# Fitting a nanobody to the sensory rhodopsin transducer

How can a binder grip a surface that offers so little to hold? The site on this bacterial sensory rhodopsin transducer pairs an alanine-rich loop with a strand bearing an exposed isoleucine, and charged residues lie around both. A nanobody had to cover the small nonpolar groups while satisfying the polar ones beside them.

Target sequence: MTKHGAKIWYFVDGYLPEKIGSGPMEAHEALMILNPNAAAATVLLDFYFENKDPVKGIEVIVGAERVRALRLDHPGDIGDLKIPSLTQYSLRLRSDVDVVAQFGRLDTTQVNMAYYSCAGFCTSSENNEANK

Starting nanobody: QVQLQESGGGLVQAGSSLRLACAATGSTFGINVMGWYRQAPGKQRGMVAIINSGGSTDYADSVKGRFTISRDNAKNTVYLQMNSLKPEDTATYYCHAEQRNLENPRAPIKLYWGQGTQVTVSS

Structure prediction before any mutation:
């Protein structure tokens, strides 16, 4: 069967910008999850912080052949976890099927704005050789 | 083997409600995702709503706020409450289930489909 992405992804540079600016665009961070499989993906998100225990196991489902965008500044998208602005965090994604994921930030604190996009790092939970 | 039995379809007027039900029977251990897809004539089959055993859901944008999926894990039954029905909702609705092999997670996920139930919404 064709593999489509990976089951484990890391995005290490979460840092929600302040919601400052008068333009129509809102500062935010987003996690995009593409599920190209014929089965739904059950995804667990684990959030890591500098000075407190991680929050693990926040569950999201992505339908077969769908994309889902999660706003990291919207607690309702991430299991009611509230991440303060200007707080360094990292994110691990674990999925029961292979997915493709990306992370982005729009920072509107300067007039010309800054967009940050990260492909992240991905691994299989196990190597093919290790499972034999 | 898993068998899916749908019920609750029919002909209704626009603005009405219907409730679909689908029960899974047979070798149901490992069914973790259930839901509903629909297909109108000339269109591809598309997701309407899915729910996993923990209650997490995903909906098509066209039905958000009008349809609610729910699940009774003990009965392996999924429900779709369809409110504010529109003629555009007219389709054959198929129950869907996904079964994981919990003893061998690397085994392929088995996908099951019901025979379909017709929902027709007249203006």
């Amino acid at each position: 069967m064709t593999k489509h992405g990976a089951k484990i992804w890391y995005f290490v540079d979460g840092y929600l910008p302040e919601k400052i600016g008068s333009g129509p665009m809102e500062a935010h961070e987003a996690l995009m999850i593409l599920n190209p499989n014929a089965a739904a993906a059950t995804v667990l998100l684990d959030f890591y912080f500098e000075n407190k225990d991680p929050v693990k196991g926040i569950e999201v489902i992505v339908g077969a052949e769908r994309v889902r965008a999660l706003r990291l500044d919207h607690p309702g998208d991430i299991g009611d976890l509230k991440i303060p602005s200007l707080t360094q965090y990292s994110l691990r994604l674990r999925s029961d099927v292979d997915v493709v994921a990306q992370f982005g930030r729009l920072d509107t604190t300067q007039v010309n704005m800054a967009y940050y996009s990260c492909a992240g790092f991905c691994t299989s939970s196990e190597n093919n050789e290790a499972n034999k | 083997q898993v068998q899916l039995q749908e019920s609750g379809g029919g002909l209704v007027q626009a603005g009405s409600s219907l409730r679909l039900a689908c029960a899974a029977t047979g070798s149901t251990f490992g069914i973790n995702v259930m839901g509903w897809y629909r297909q109108a004539p000339g269109k591809q089959r598309g997701m309407v709503a899915i729910i996993n055993s923990g209650g997490s859901t995903d909906y098509a944008d066209s039905v958000k706020g009008r349809f609610t999926i729910s699940r009774d894990n003990a009965k392996n039954t999924v429900y779709l409450q369809m409110n504010s029905l529109k003629p555009e909702d007219t389709a054959t609705y198929y129950c869907h289930a996904e079964q994981r092999n919990l003893e061998n997670p690397r085994a392929p996920i088995k996908l099951y489909w019901g025979q379909g139930t017709q929902v027709t919404v007249s203006s």

All structures and binding effects described here were computed, and none was measured. Numbering runs sequentially along each chain, without an antibody numbering scheme. Each candidate was built from and compared with the incumbent, the best design up to that point.

## 1. R100K

The nanobody's R100, in CDR3, formed a salt bridge with target D96 and a hydrogen bond to the backbone of target A40. With R100K, predicted binding went down sharply.

No reliable bound arrangement emerged. Lysine keeps the charge, but probably could not serve both partners as arginine's branched tip did.

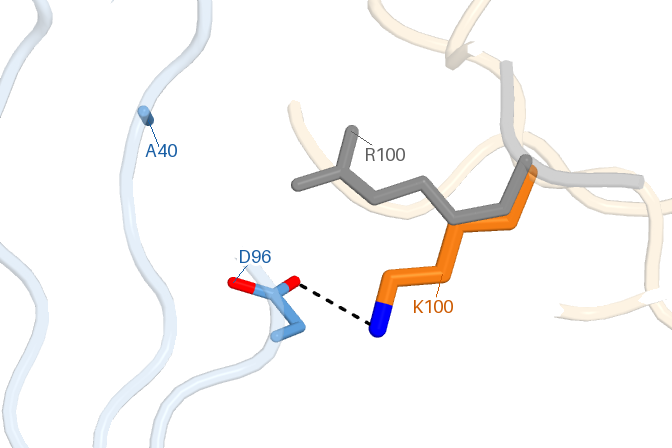
R100K beside target A40 and D96, with the old side chain in gray, the new one in orange and target residues in blue. The close-ups each come from a single predicted structure, whose polar contacts are dashed; only those that persist from model to model count as bonds in the text.

## 2. S56N/R106Y

In CDR2, S56 hydrogen-bonded to target E59 and lay against target I61, while R106 in CDR3 paired with target E126. The S56N/R106Y variant was dropped, as it was predicted to bind far worse.

Its placement was uncertain. The larger side chain at 56 or the loss of charge at 106 could have been responsible.

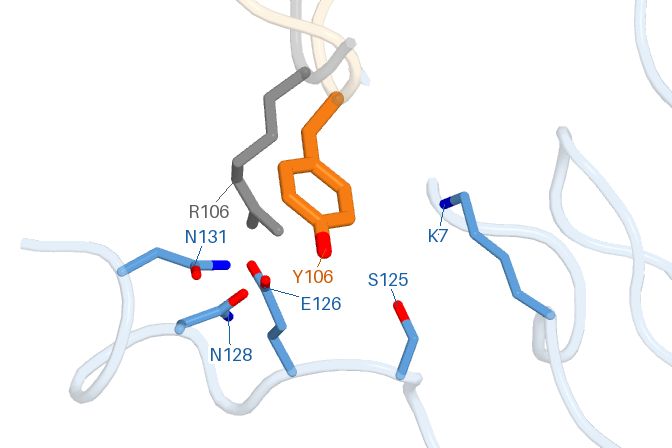
R106Y overlaid on the earlier pose, near target K7, S125, E126, N128 and N131.

## 3. D58V/E103R

D58 in CDR2 hydrogen-bonded to the backbone of target G63, and E103 in CDR3 had no lasting contact. With D58V/E103R, the nanobody's modelled hold loosened greatly.

The complex could not be modelled with confidence. Valine cannot make that hydrogen bond, but its effect could not be separated from the charge reversal at 103.

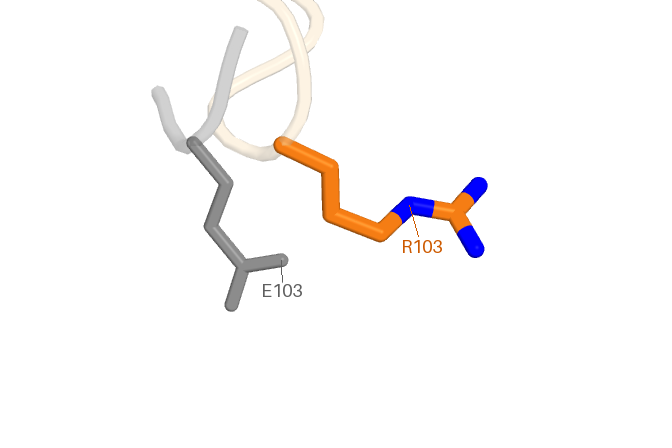
E103R overlaid on the earlier pose, with no target residue close enough to draw.

## 4. I50F/N52K

The CDR2 residues I50 and N52 both rested on target I61, and N52 also hydrogen-bonded to target E59. What happened with I50F/N52K was a steep fall in predicted binding.

No dependable pose was found. Both replacements are larger, so either may have crowded the target's isoleucine.

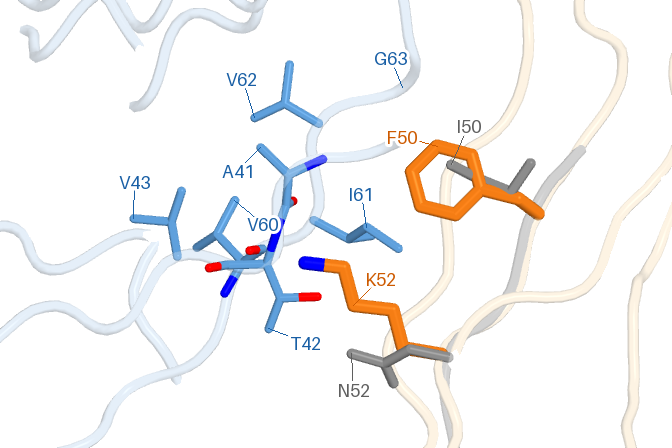
I50F/N52K overlaid on the earlier pose, near target A41 to V43 and V60 to G63.

## 5. S56R

This mutation replaced only the CDR2 serine that touched target E59 and I61. The S56R variant was discarded, with much weaker computed binding.

The nanobody had no convincing position on the target. Arginine could in principle pair with E59, but may have been too large for the space.

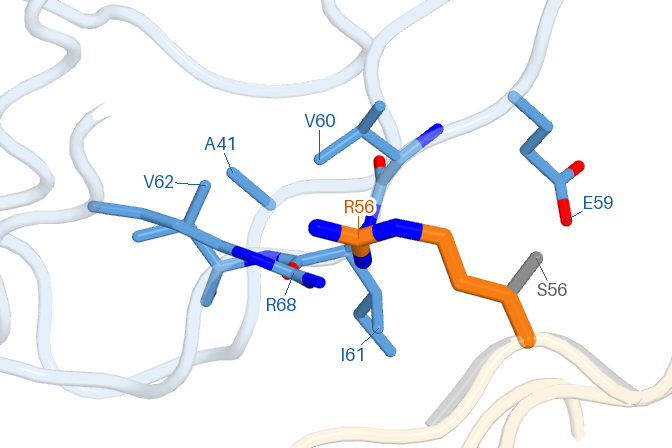
S56R overlaid on the earlier pose, near target A41, E59 to V62 and R68.

## 6. N52R/S56T

N52 and S56 were the nanobody's two hydrogen-bond partners for target E59, and both touched target I61. With N52R/S56T, the predicted grip became far looser.

The pose was again unresolved. Threonine keeps a hydroxyl and arginine complements glutamate, yet both add bulk, which may have outweighed that chemistry.

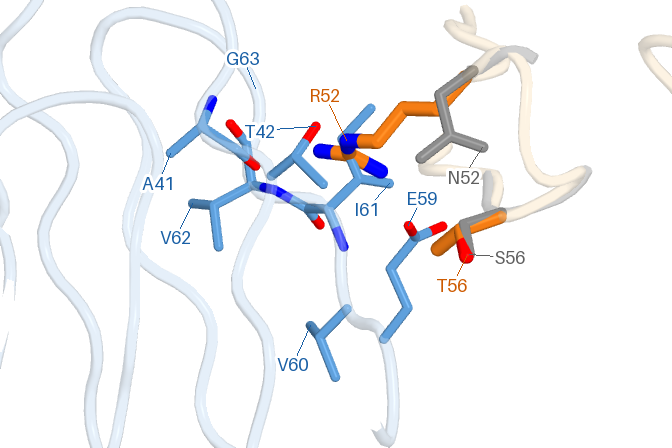
N52R/S56T overlaid on the earlier pose, near target A41, T42 and E59 to G63.

## 7. V33I

V33 in CDR1 touched both target A40 and I61, bridging the loop and the strand. Under V33I, computed binding dropped a long way.

No trustworthy complex formed. Isoleucine adds just one carbon, which suggests that valine already filled the gap.

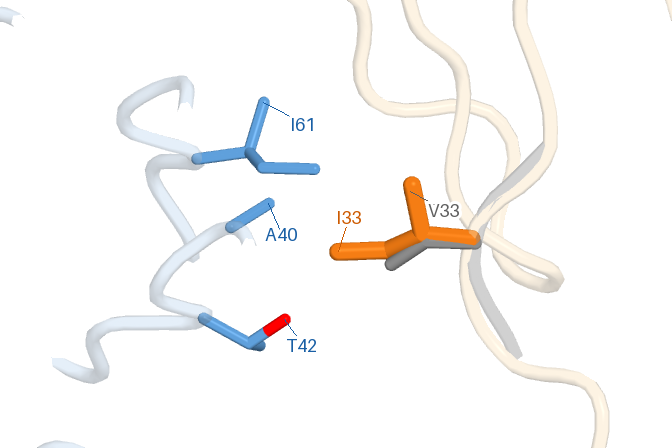
V33I overlaid on the earlier pose, near target A40, T42 and I61.

## 8. S56I

Here a branched hydrocarbon replaced the CDR2 serine beside target E59 and I61. The S56I variant was rejected, since it was expected to bind far worse.

Its contacts could not be assigned reliably. Like arginine, isoleucine is larger than serine, so size seemed a likelier obstacle than polarity.

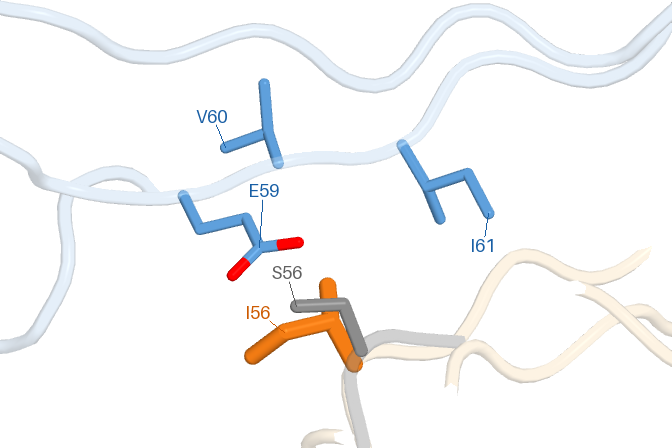
S56I beside target E59, V60 and I61.

## 9. S56A

This mutation removed the hydroxyl through which the nanobody's S56 bonded to target E59, next to I61. With S56A, the modelled hold tightened, and the candidate became the incumbent.

A56 nestled against target E59, V60 and I61, and the nanobody's D58 gained contact with I61. The hydrogen bond was therefore dispensable in the model. A methyl group probably let CDR2 sit snugly on the strand, consistent with the poor showing of every candidate that enlarged this position.

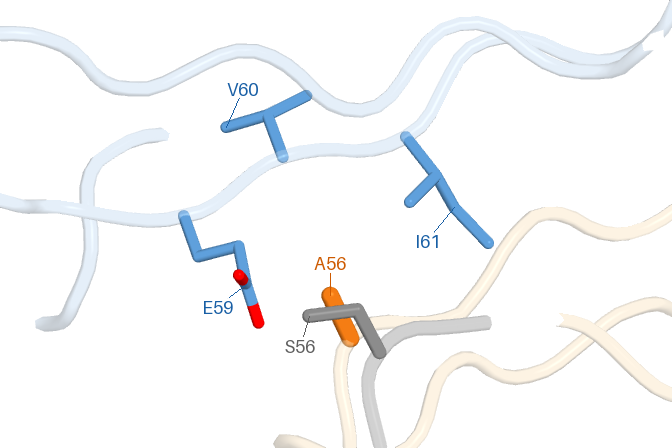
S56A beside target E59, V60 and I61.

## 10. E98Y/I109F

In CDR3, E98 lay against target A39 and A40 and hydrogen-bonded to the A40 backbone, while I109 touched A39. What followed E98Y/I109F was a large decline in predicted binding.

No credible pose remained. The alanine loop may have offered too little room for an aromatic ring at one or both positions.

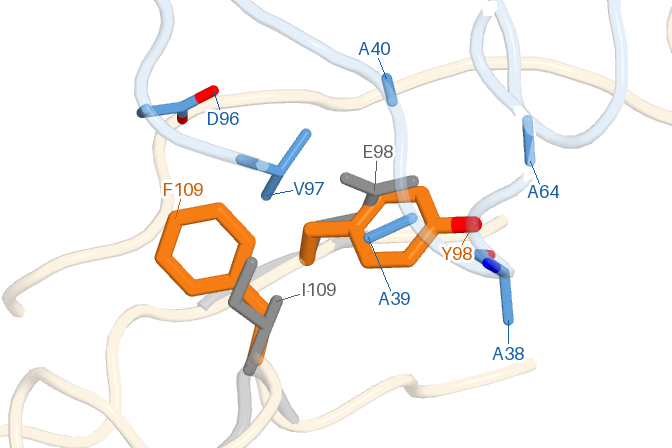
E98Y/I109F overlaid on the earlier pose, near target A38 to A40, A64, D96 and V97.

## 11. N32H/R106D

N32 in CDR1 only grazed target T42 and D96, and R106 in CDR3 formed a salt bridge with target E126. The N32H/R106D variant was a keeper, predicted to bind better, and both mutations joined S56A in the incumbent.

H32 hydrogen-bonded to target T42, as did the nanobody's N52. D106 had no consistent partner, and D58 lost its contact with target I61. The new bonds to T42 plausibly outweighed those losses, although neither mutation was tested alone.

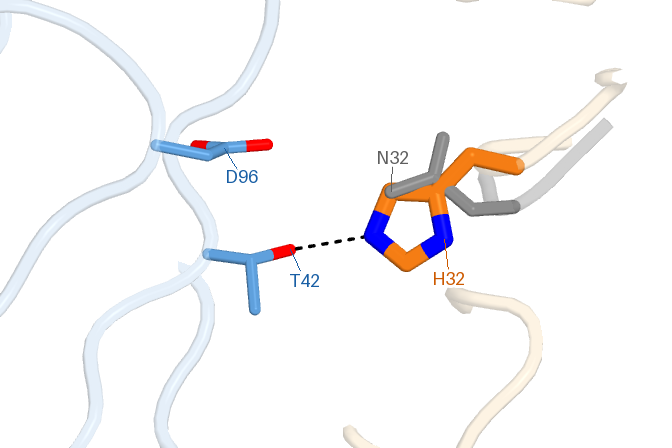
N32H beside target T42 and D96.

## 12. E98W/R100L

The CDR3 residues E98 and R100 both bonded to the backbone of target A40. E98 also covered target A39, and R100 paired with target D96. With E98W/R100L, the computed hold slackened severely.

The model gave no clear binding mode. These hydrophobic replacements probably left the target's backbone groups and aspartate without suitable partners.

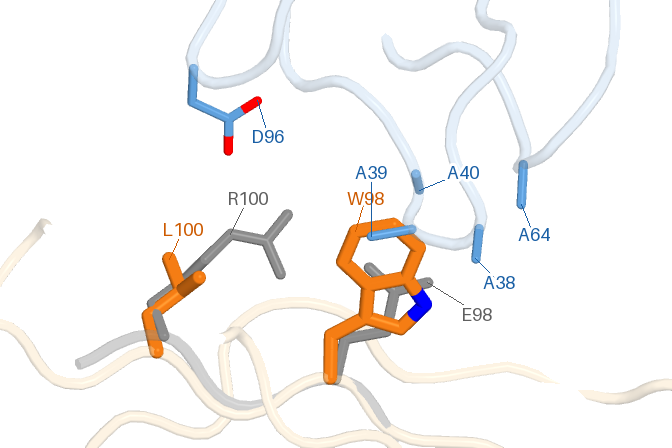
E98W/R100L overlaid on the earlier pose, near target A38 to A40, A64 and D96.

## 13. E98D

This mutation shortened the CDR3 glutamate that touched target A39 and bonded to the A40 backbone, while keeping its charge. With E98D, predicted binding went down markedly.

D98 only brushed the two alanines, and the hydrogen bond was gone. Glutamate's extra methylene apparently supplied both reach and packing surface.

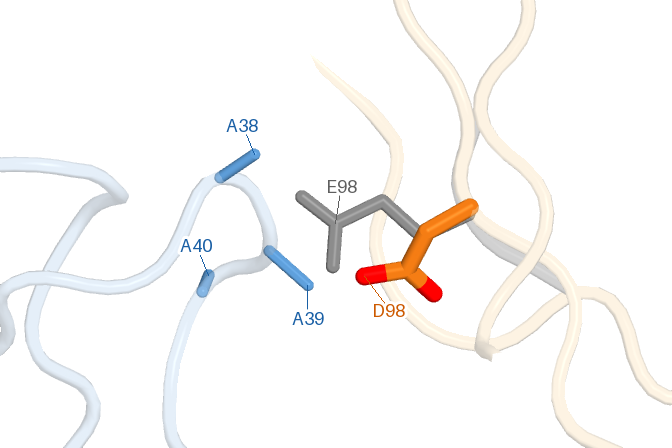
E98D beside target A38, A39 and A40.

## 14. N52M/E98V

N52 in CDR2 now bonded to target T42 and rested on I61, while E98 in CDR3 held target A39 and A40. The N52M/E98V variant was set aside, with far poorer predicted binding.

No pose could be trusted. Neither new side chain can replace the old hydrogen bonds, and either loss might have sufficed.

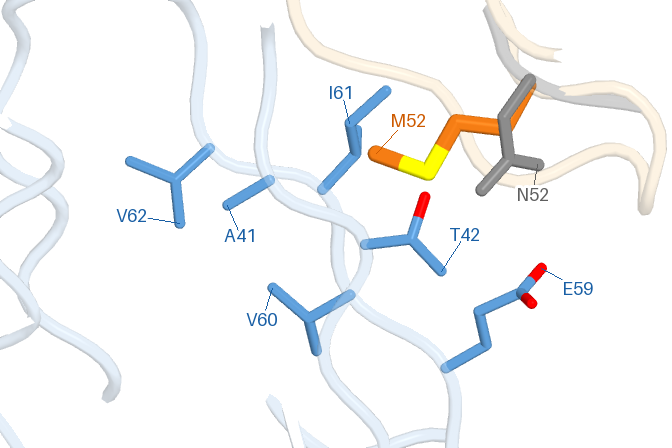
N52M overlaid on the earlier pose, near target A41, T42 and E59 to V62.

## 15. D58A/K110P

In the incumbent, D58 of CDR2 lay against target R68, and K110 of CDR3 made no persistent contact. With D58A/K110P, the predicted hold grew firmer, and both mutations were kept.

A58 only skimmed target I61 and R68, and P110 had no regular partner, but the nanobody's D106 gained a salt bridge with target K7. The direct contacts at 58 and 110 did not explain the gain. Proline may have stiffened CDR3 helpfully, or alanine may have fitted where valine did not, but neither idea was tested separately.

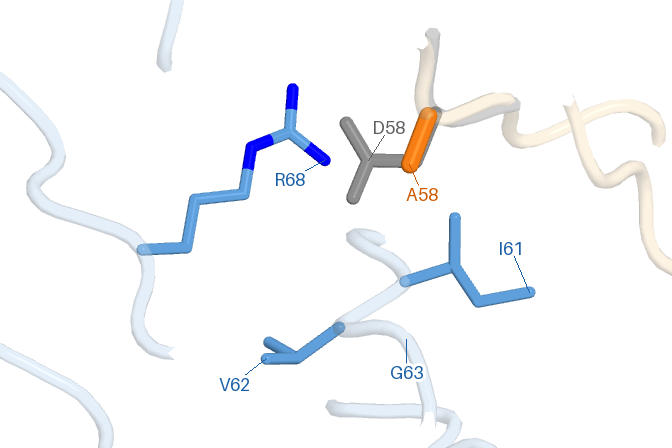
D58A beside target I61, V62, G63 and R68.

## What the predictions favored

The best design carried N32H/S56A/D58A/R106D/K110P. It was predicted to bind far better than the starting nanobody, with moderate confidence in the interface.

Final nanobody: QVQLQESGGGLVQAGSSLRLACAATGSTFGIHVMGWYRQAPGKQRGMVAIINSGGATAYADSVKGRFTISRDNAKNTVYLQMNSLKPEDTATYYCHAEQRNLENPDAPIPLYWGQGTQVTVSS

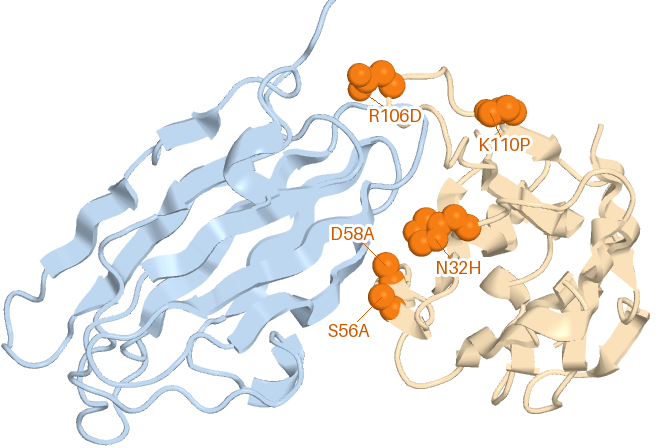
The final complex, with the target in pale blue, the nanobody in pale orange and mutated side chains as orange spheres.

Along the target's strand, the predictions favored a close fit around I61, supplied by the nanobody's V33, I50, N52 and A56. The clearest preferences were for valine at 33 and a very small side chain at 56. N52 also bonded to target T42 and E59, H32 gave T42 another partner, and the backbone of the nanobody's T57 bonded to target R68.

At the alanine loop, they favored polar side chains of the right length and shape. Glutamate at 98 and arginine at 100 held the target's A40 backbone, with the arginine also reaching target D96. The nanobody's I109 and L111 covered target A39, and L111 extended to A38. At the edge, an aspartate at 106 paired with target K7, though its own contribution was never isolated.

The predictions argued against adding bulk around target I61, against hydrophobic swaps at the nanobody's hydrogen-bonding positions 52, 98 and 100, and against assuming that a substitution is safe because it keeps the charge.